The target is TPD1 protein homolog 1-like, from land plants.

Target sequence: MDGSHGIPQFVVQIVNTCLAGCAPSEIHLSCGLFASAPLVNPTLFRRIRYDDCLVNNGKPIRYGDIIRFQYANSFMYPLKLKSAKFC

Starting minibinder sequence: SYDEKLKNRIGVRFLERVFDEKRGRYYPKPSTKKPPKSLDEAVDNIAKLILKEKGVDYDKLKKKNKKKLFKLFKKAFFEQGDEGIRKLLNN

Every structure and binding outcome here comes from prediction, and none has been measured.

What happens when the binder takes L to M at position 15, where the leucine in its first strand shares a backbone hydrogen bond with target V11?

Predicted binding is essentially unchanged, and the starting sequence remains the working design. M15 makes the same bond, which probably depends little on the side chain.

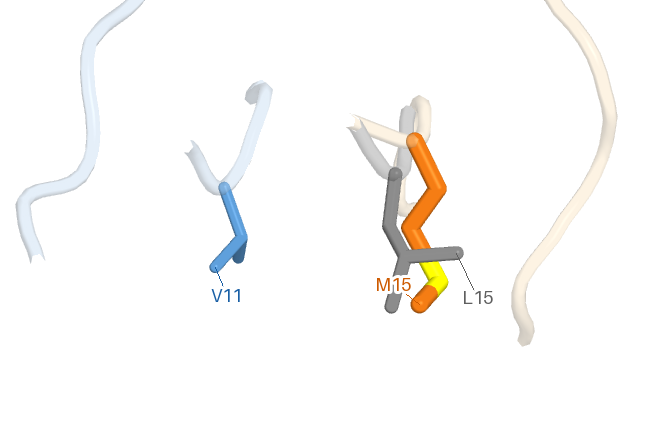
L to M at position 15 beside target V11, with the old side chain gray, the new one orange and target residues blue. Here and below, any dashes link polar atoms that lie close in one sampled model; a bond that most other predictions lack is treated as absent in the text.

On the same strand, binder I10 nestles among target P24, I27, L81 and F86. How does I to Y at position 10 fare?

It comes out about level in the prediction and is not kept. The tyrosine only grazes target C18 and F86, and the binder shifts. New backbone bonds, from binder G11 to target T17 and binder R13 to target V15, may offset the lost contacts.

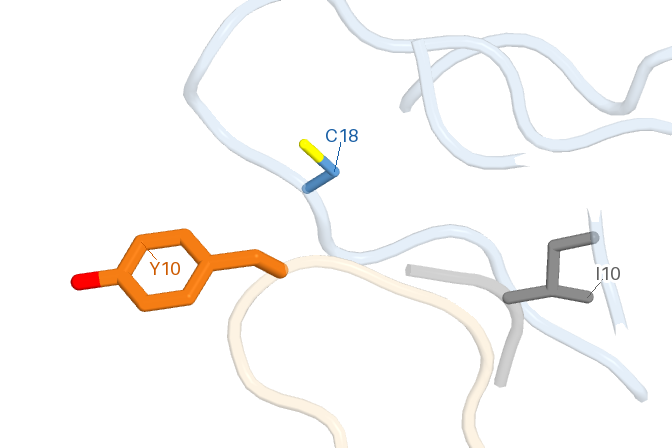
I to Y at position 10 near target C18, with the old binder laid onto the new pose.

Binder I46, in the second helix, rests against target A35 and S36. What does I to E at position 46 do?

Predicted binding is weaker, and the variant cannot be placed reliably on the target. A likely reason is the cost of burying a charge where a hydrophobic side chain sat.

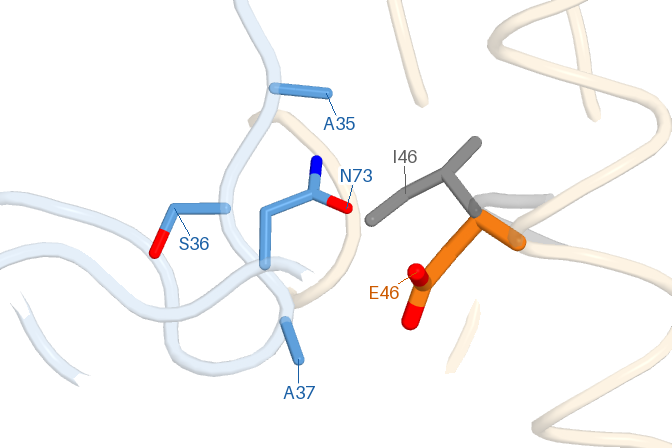
I to E at position 46, laid onto the earlier design's pose, with target A35, S36, A37 and N73.

What about P to W at position 28, a site in the binder's second strand with no consistent target contact?

Computed binding goes up sharply, and this becomes the working design. W28 lies against target F10, V11 and Q70, while several binder contacts around target F75 rearrange. The broad indole ring probably covers surface that proline cannot reach.

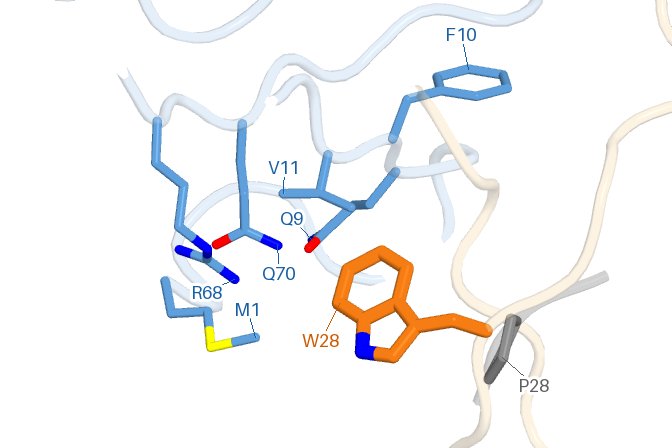
P to W at position 28 with target Q9, F10, V11 and Q70.

In the binder's third helix, F77 touches target L33 and A35 and hydrogen-bonds through its backbone to target R47. In the fourth, R86 bonds to the backbone of target A37. What follows from F to M at position 77 together with R to Q at position 86?

The pair comes out behind in the prediction. M77 loses target A35, Q86 trades its hydrogen bond for contact with target L39, and binder D82 lets go of target A35 and S36. A looser hold on this loop may be the cause, though the trial cannot separate the replacements.

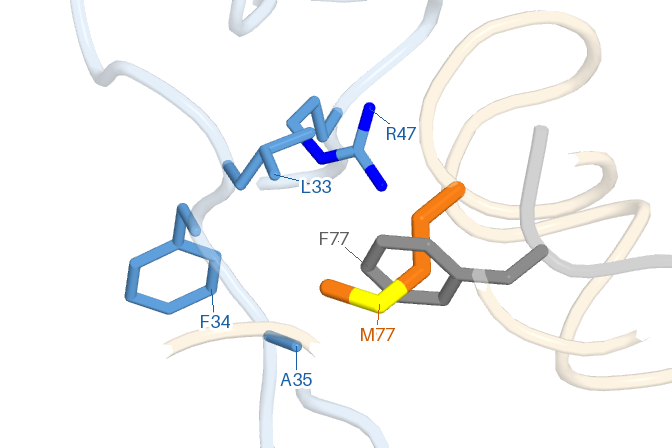
F to M at position 77 with target L33, F34, A35 and R47.

Binder K34 sits in a loop and only brushes target F75 and M76. How does the design respond to K to Y at position 34?

Predicted binding is much weaker, with no dependable pose. The lysine's faint contacts do not explain so large an effect.

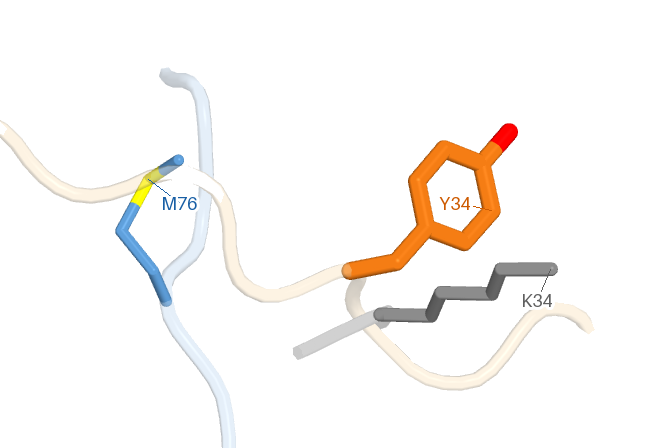
K to Y at position 34 beside target M76.

In the binder's first helix, R9 pairs backbone to backbone with target T17 and leans on target C18 and F86. What is the effect of R to L at position 9?

Computed binding goes down. L9 keeps those contacts, but neighbouring binder I10 loses target P24, I27 and F86. The cost may therefore lie in disturbed packing next door.

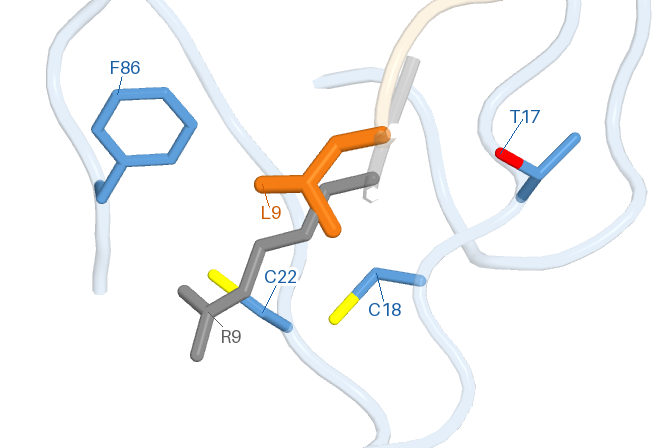
R to L at position 9 with target T17, C18, C22 and F86.

The binder's loop residue P36 lies against target F75 and Y77. What comes of P to F at position 36?

Predicted binding is greatly reduced, and no clear pose emerges. Proline restricts the backbone and stacks well against aromatic rings, so its removal may cost both loop shape and fit.

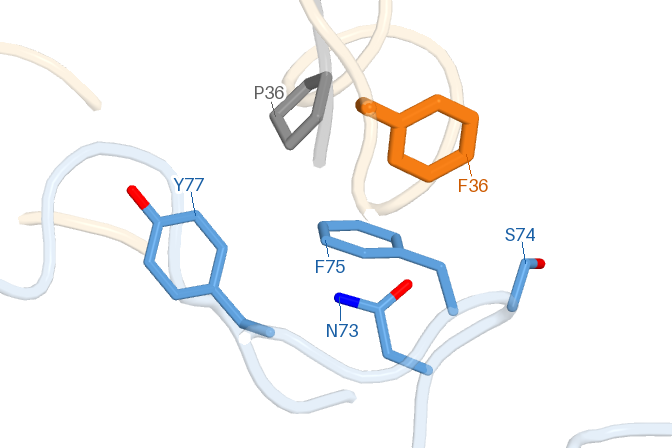
P to F at position 36 with target N73, S74, F75 and Y77.

How does P to I at position 36 fare, replacing the same proline against target F75 and Y77?

It falls far behind the working design in the prediction, again without a reliable pose. With both an aromatic and a branched side chain faring poorly, proline's geometry seems to matter more than hydrophobicity alone.

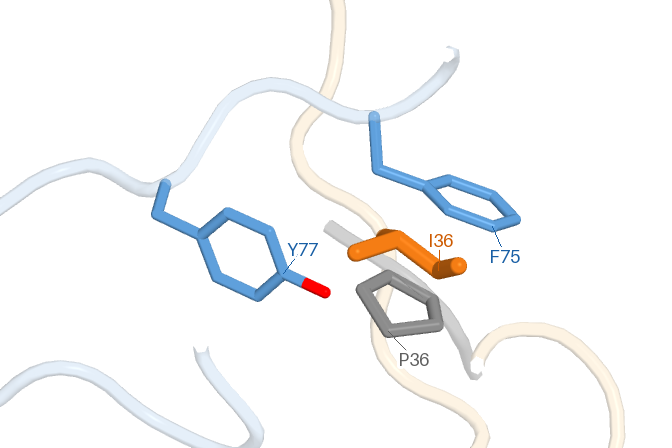
P to I at position 36, laid onto the earlier design's pose, with target F75 and Y77.

Binder E16, in the first strand, touches target F10, and binder S31, in the loop, touches target M76. What happens with E to K at position 16 plus S to H at position 31?

Computed binding drops steeply, leaving the binder's placement uncertain. The reversed charge, the bulkier loop residue or both could be responsible.

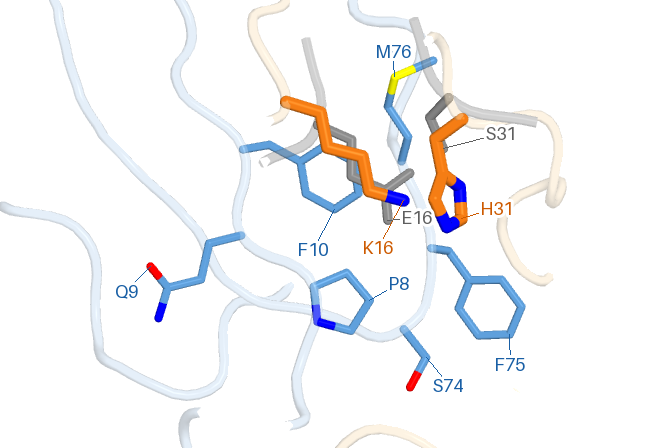
S to H at position 31 and E to K at position 16, with target P8, F10, F75 and M76.

Binder I50, in the second helix, makes only glancing contact with target A37. What does I to A at position 50 do?

Predicted binding is far weaker. A50 has no lasting target contact, and binder I46 loses target S36. These small changes hardly account for the result, so the isoleucine may instead support the binder's own fold.

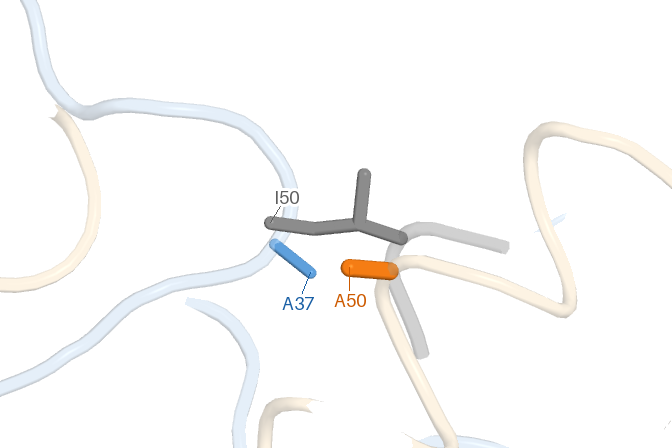
I to A at position 50 beside target A37.

Binder R17, in the first strand, forms a salt bridge with target D2 and both touches and backbone-pairs with target Q9, while binder K34 skims target F75 and M76. What about R to S at position 17 with K to I at position 34?

The variant comes out far behind in the prediction. S17 holds on to target Q9 but loses the salt bridge, and I34 touches as lightly as the lysine did. The lost charge pair may matter, but position 34 was already sensitive on its own, so neither replacement can be singled out.

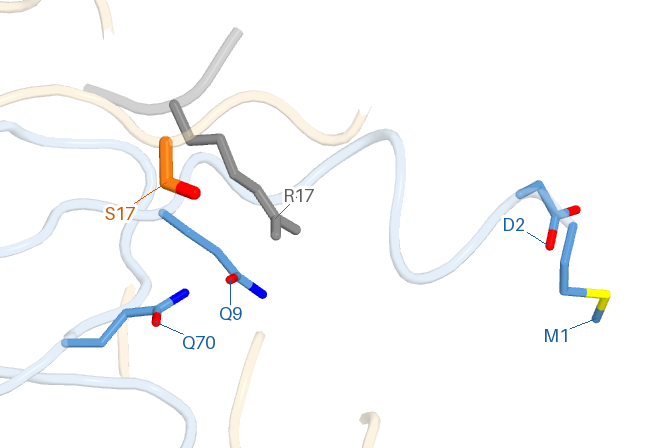
R to S at position 17 with target M1, D2, Q9 and Q70.

With binder E16 against target F10 and the binder's loop residue K33 against target P8, what results from E to D at position 16 and K to T at position 33?

Predicted binding is sharply reduced, and the complex has no trustworthy pose. Both side chains are shorter and may fail to reach their partners, though their separate effects are unknown.

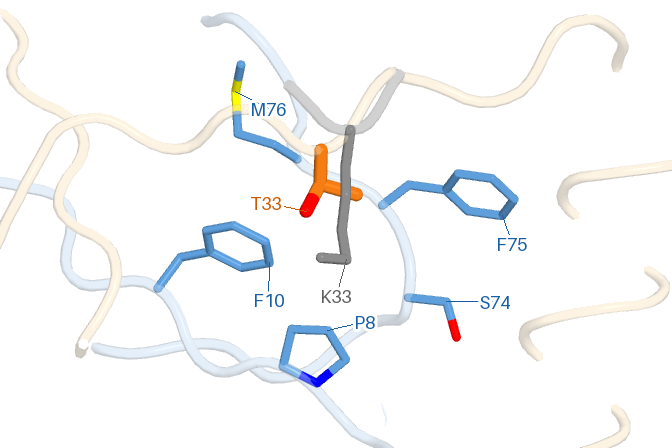
K to T at position 33 with target P8, F10, F75 and M76.

What does R to N at position 86 do by itself, at the binder arginine that hydrogen-bonds to the backbone of target A37?

Computed binding goes down a long way. Like glutamine earlier, N86 touches target L39 without making that bond. Elsewhere, binder I10 loses target I27 and F86, and binder N45 loses its bond to target S74. Both amides probably lack arginine's reach to the target backbone.

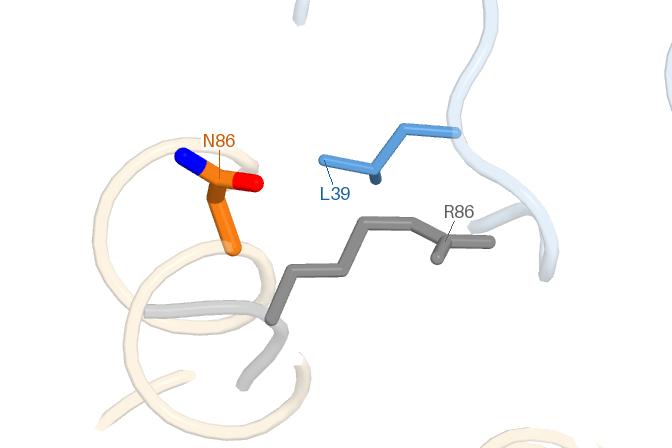
R to N at position 86 near target L39, with the old binder laid onto the new pose.

Binder F14, in the first strand, contacts target V12, M76 and P78, while binder F78, in the third helix, just grazes target R47. How do F to I at position 14 and F to E at position 78 fare together?

Predicted binding is stronger, and both replacements enter the working design. I14 keeps the old partners and adds target F10 and L79, while E78 makes no persistent contact. Isoleucine's branched shape suits a strand and may fit more closely, and glutamate may suit an exposed site near an arginine. The trial does not show which matters more.

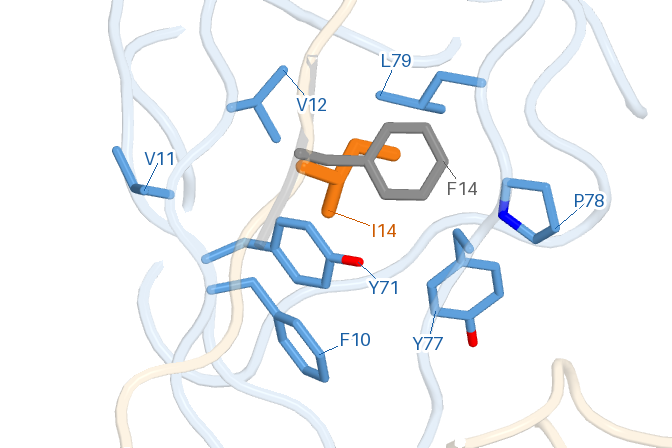
F to I at position 14 with target F10, V12, P78 and L79.

What is the effect of I to V at position 46, where the binder's isoleucine meets target A35 and S36?

Predicted binding is reduced. V46 retains target A35 but loses S36, and hydrogen bonds from binder K34 to target M76 and binder N45 to target N73 disappear. Taken with the glutamate result, this suggests that the site needs a nonpolar side chain of sufficient length.

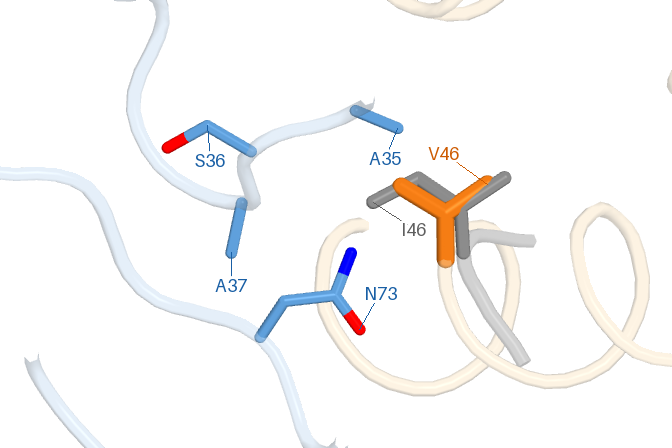
I to V at position 46 with target A35, S36, A37 and N73.

Binder R13, in the first strand, pairs its backbone with target Q13, and binder K33 rests on target P8. What follows from R to I at position 13 and K to V at position 33?

This pair lands far behind in the prediction. I13 keeps the backbone bond and V33 adds target F10, F75 and M76, although binder S31 loses target M76. The contacts offer no clear explanation, and a wider footprint evidently need not improve a design.

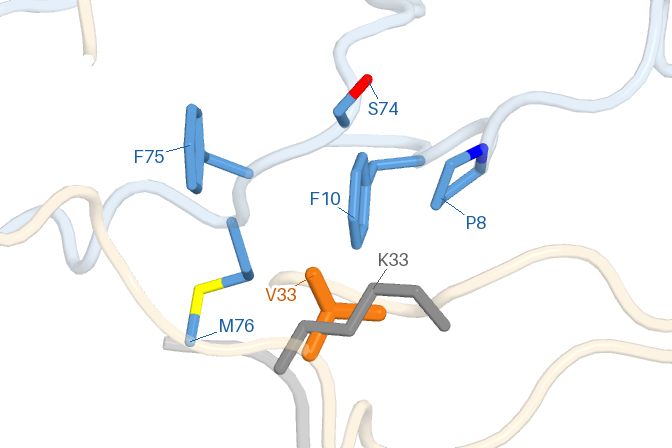
K to V at position 33 with target P8, F10, F75 and M76.

Binder G11, also in the first strand, shares a backbone bond with target V15. What if G to I at position 11 accompanies K to V at position 33, the lysine beside target P8?

Computed binding falls heavily. I11 preserves the bond and V33 makes the same contacts as before, while binder I14 loses target V12 and binder S31 again loses target M76. The shared valine is a plausible cause, perhaps by distorting the loop, but it has not been tested alone.

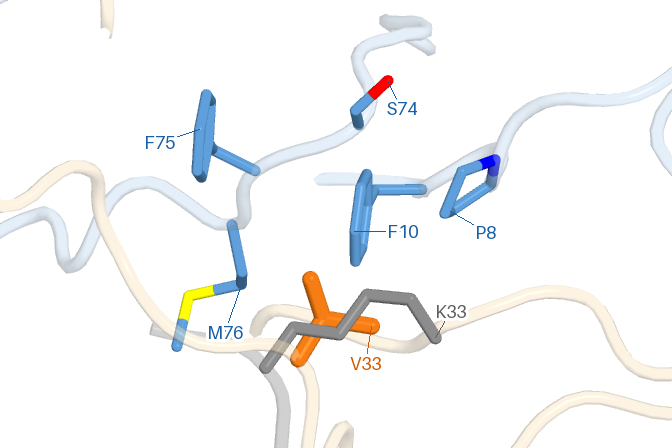
K to V at position 33 among target P8, F10, S74, F75 and M76.

Binder E53, in the second helix, lightly brushes target A37 and P38. What does E to R at position 53 do?

It comes out ahead in the prediction and joins the working design. R53 settles against both residues, and new hydrogen bonds run from binder K52 and R86 to the backbones of target H5 and S36, respectively, though a few packing contacts elsewhere are lost. Arginine's longer side chain probably spans the gap to this loop more easily.

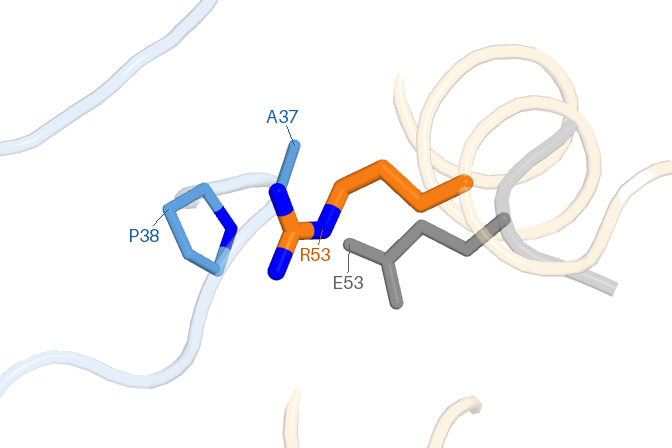
E to R at position 53 with target A37 and P38.

The best design overall carries P to W at position 28, F to I at position 14, F to E at position 78 and E to R at position 53. Its predicted binding is much stronger than that of the start, and its interface is modelled with confidence.

Final sequence: SYDEKLKNRIGVRILERVFDEKRGRYYWKPSTKKPPKSLDEAVDNIAKLILKRKGVDYDKLKKKNKKKLFKLFKKAFEEQGDEGIRKLLNN

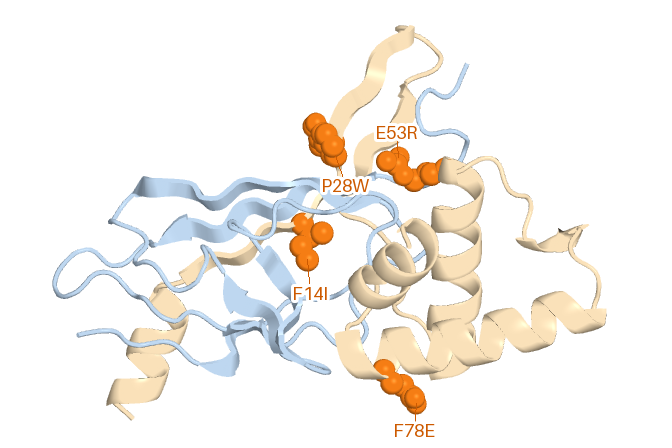
The whole final complex, with the target pale blue, the binder pale orange and the side chains that differ from the start as orange spheres.

Against this target, the predictions favor a binder whose residues 9 to 17 pair by backbone hydrogen bonds with the target stretch from Q9 to T17. Hydrophobic side chains surround that pairing, most clearly a large aromatic at binder position 28 over target F10, V11 and Q70. Isoleucine at 14 is favored in company with glutamate at 78, while methionine at 15 and tyrosine at 10 are merely tolerated.

Along the target loop from L33 to L39, the predictions favor isoleucine at binder position 46 and long arginines at 53 and 86, with binder F77 and D82 completing the patch. Against target F75 and Y77, they favor proline at binder position 36.

They disfavor a charged or smaller residue at binder position 46, a short amide at 86, leucine at 9, and alanine at 50 or tyrosine at 34, even though those two sites scarcely meet the target. Replacements at binder positions 11, 13, 16, 17, 31, 33 and 77 reduce predicted binding in the pairs tested, so they call for caution, although their individual costs are unknown.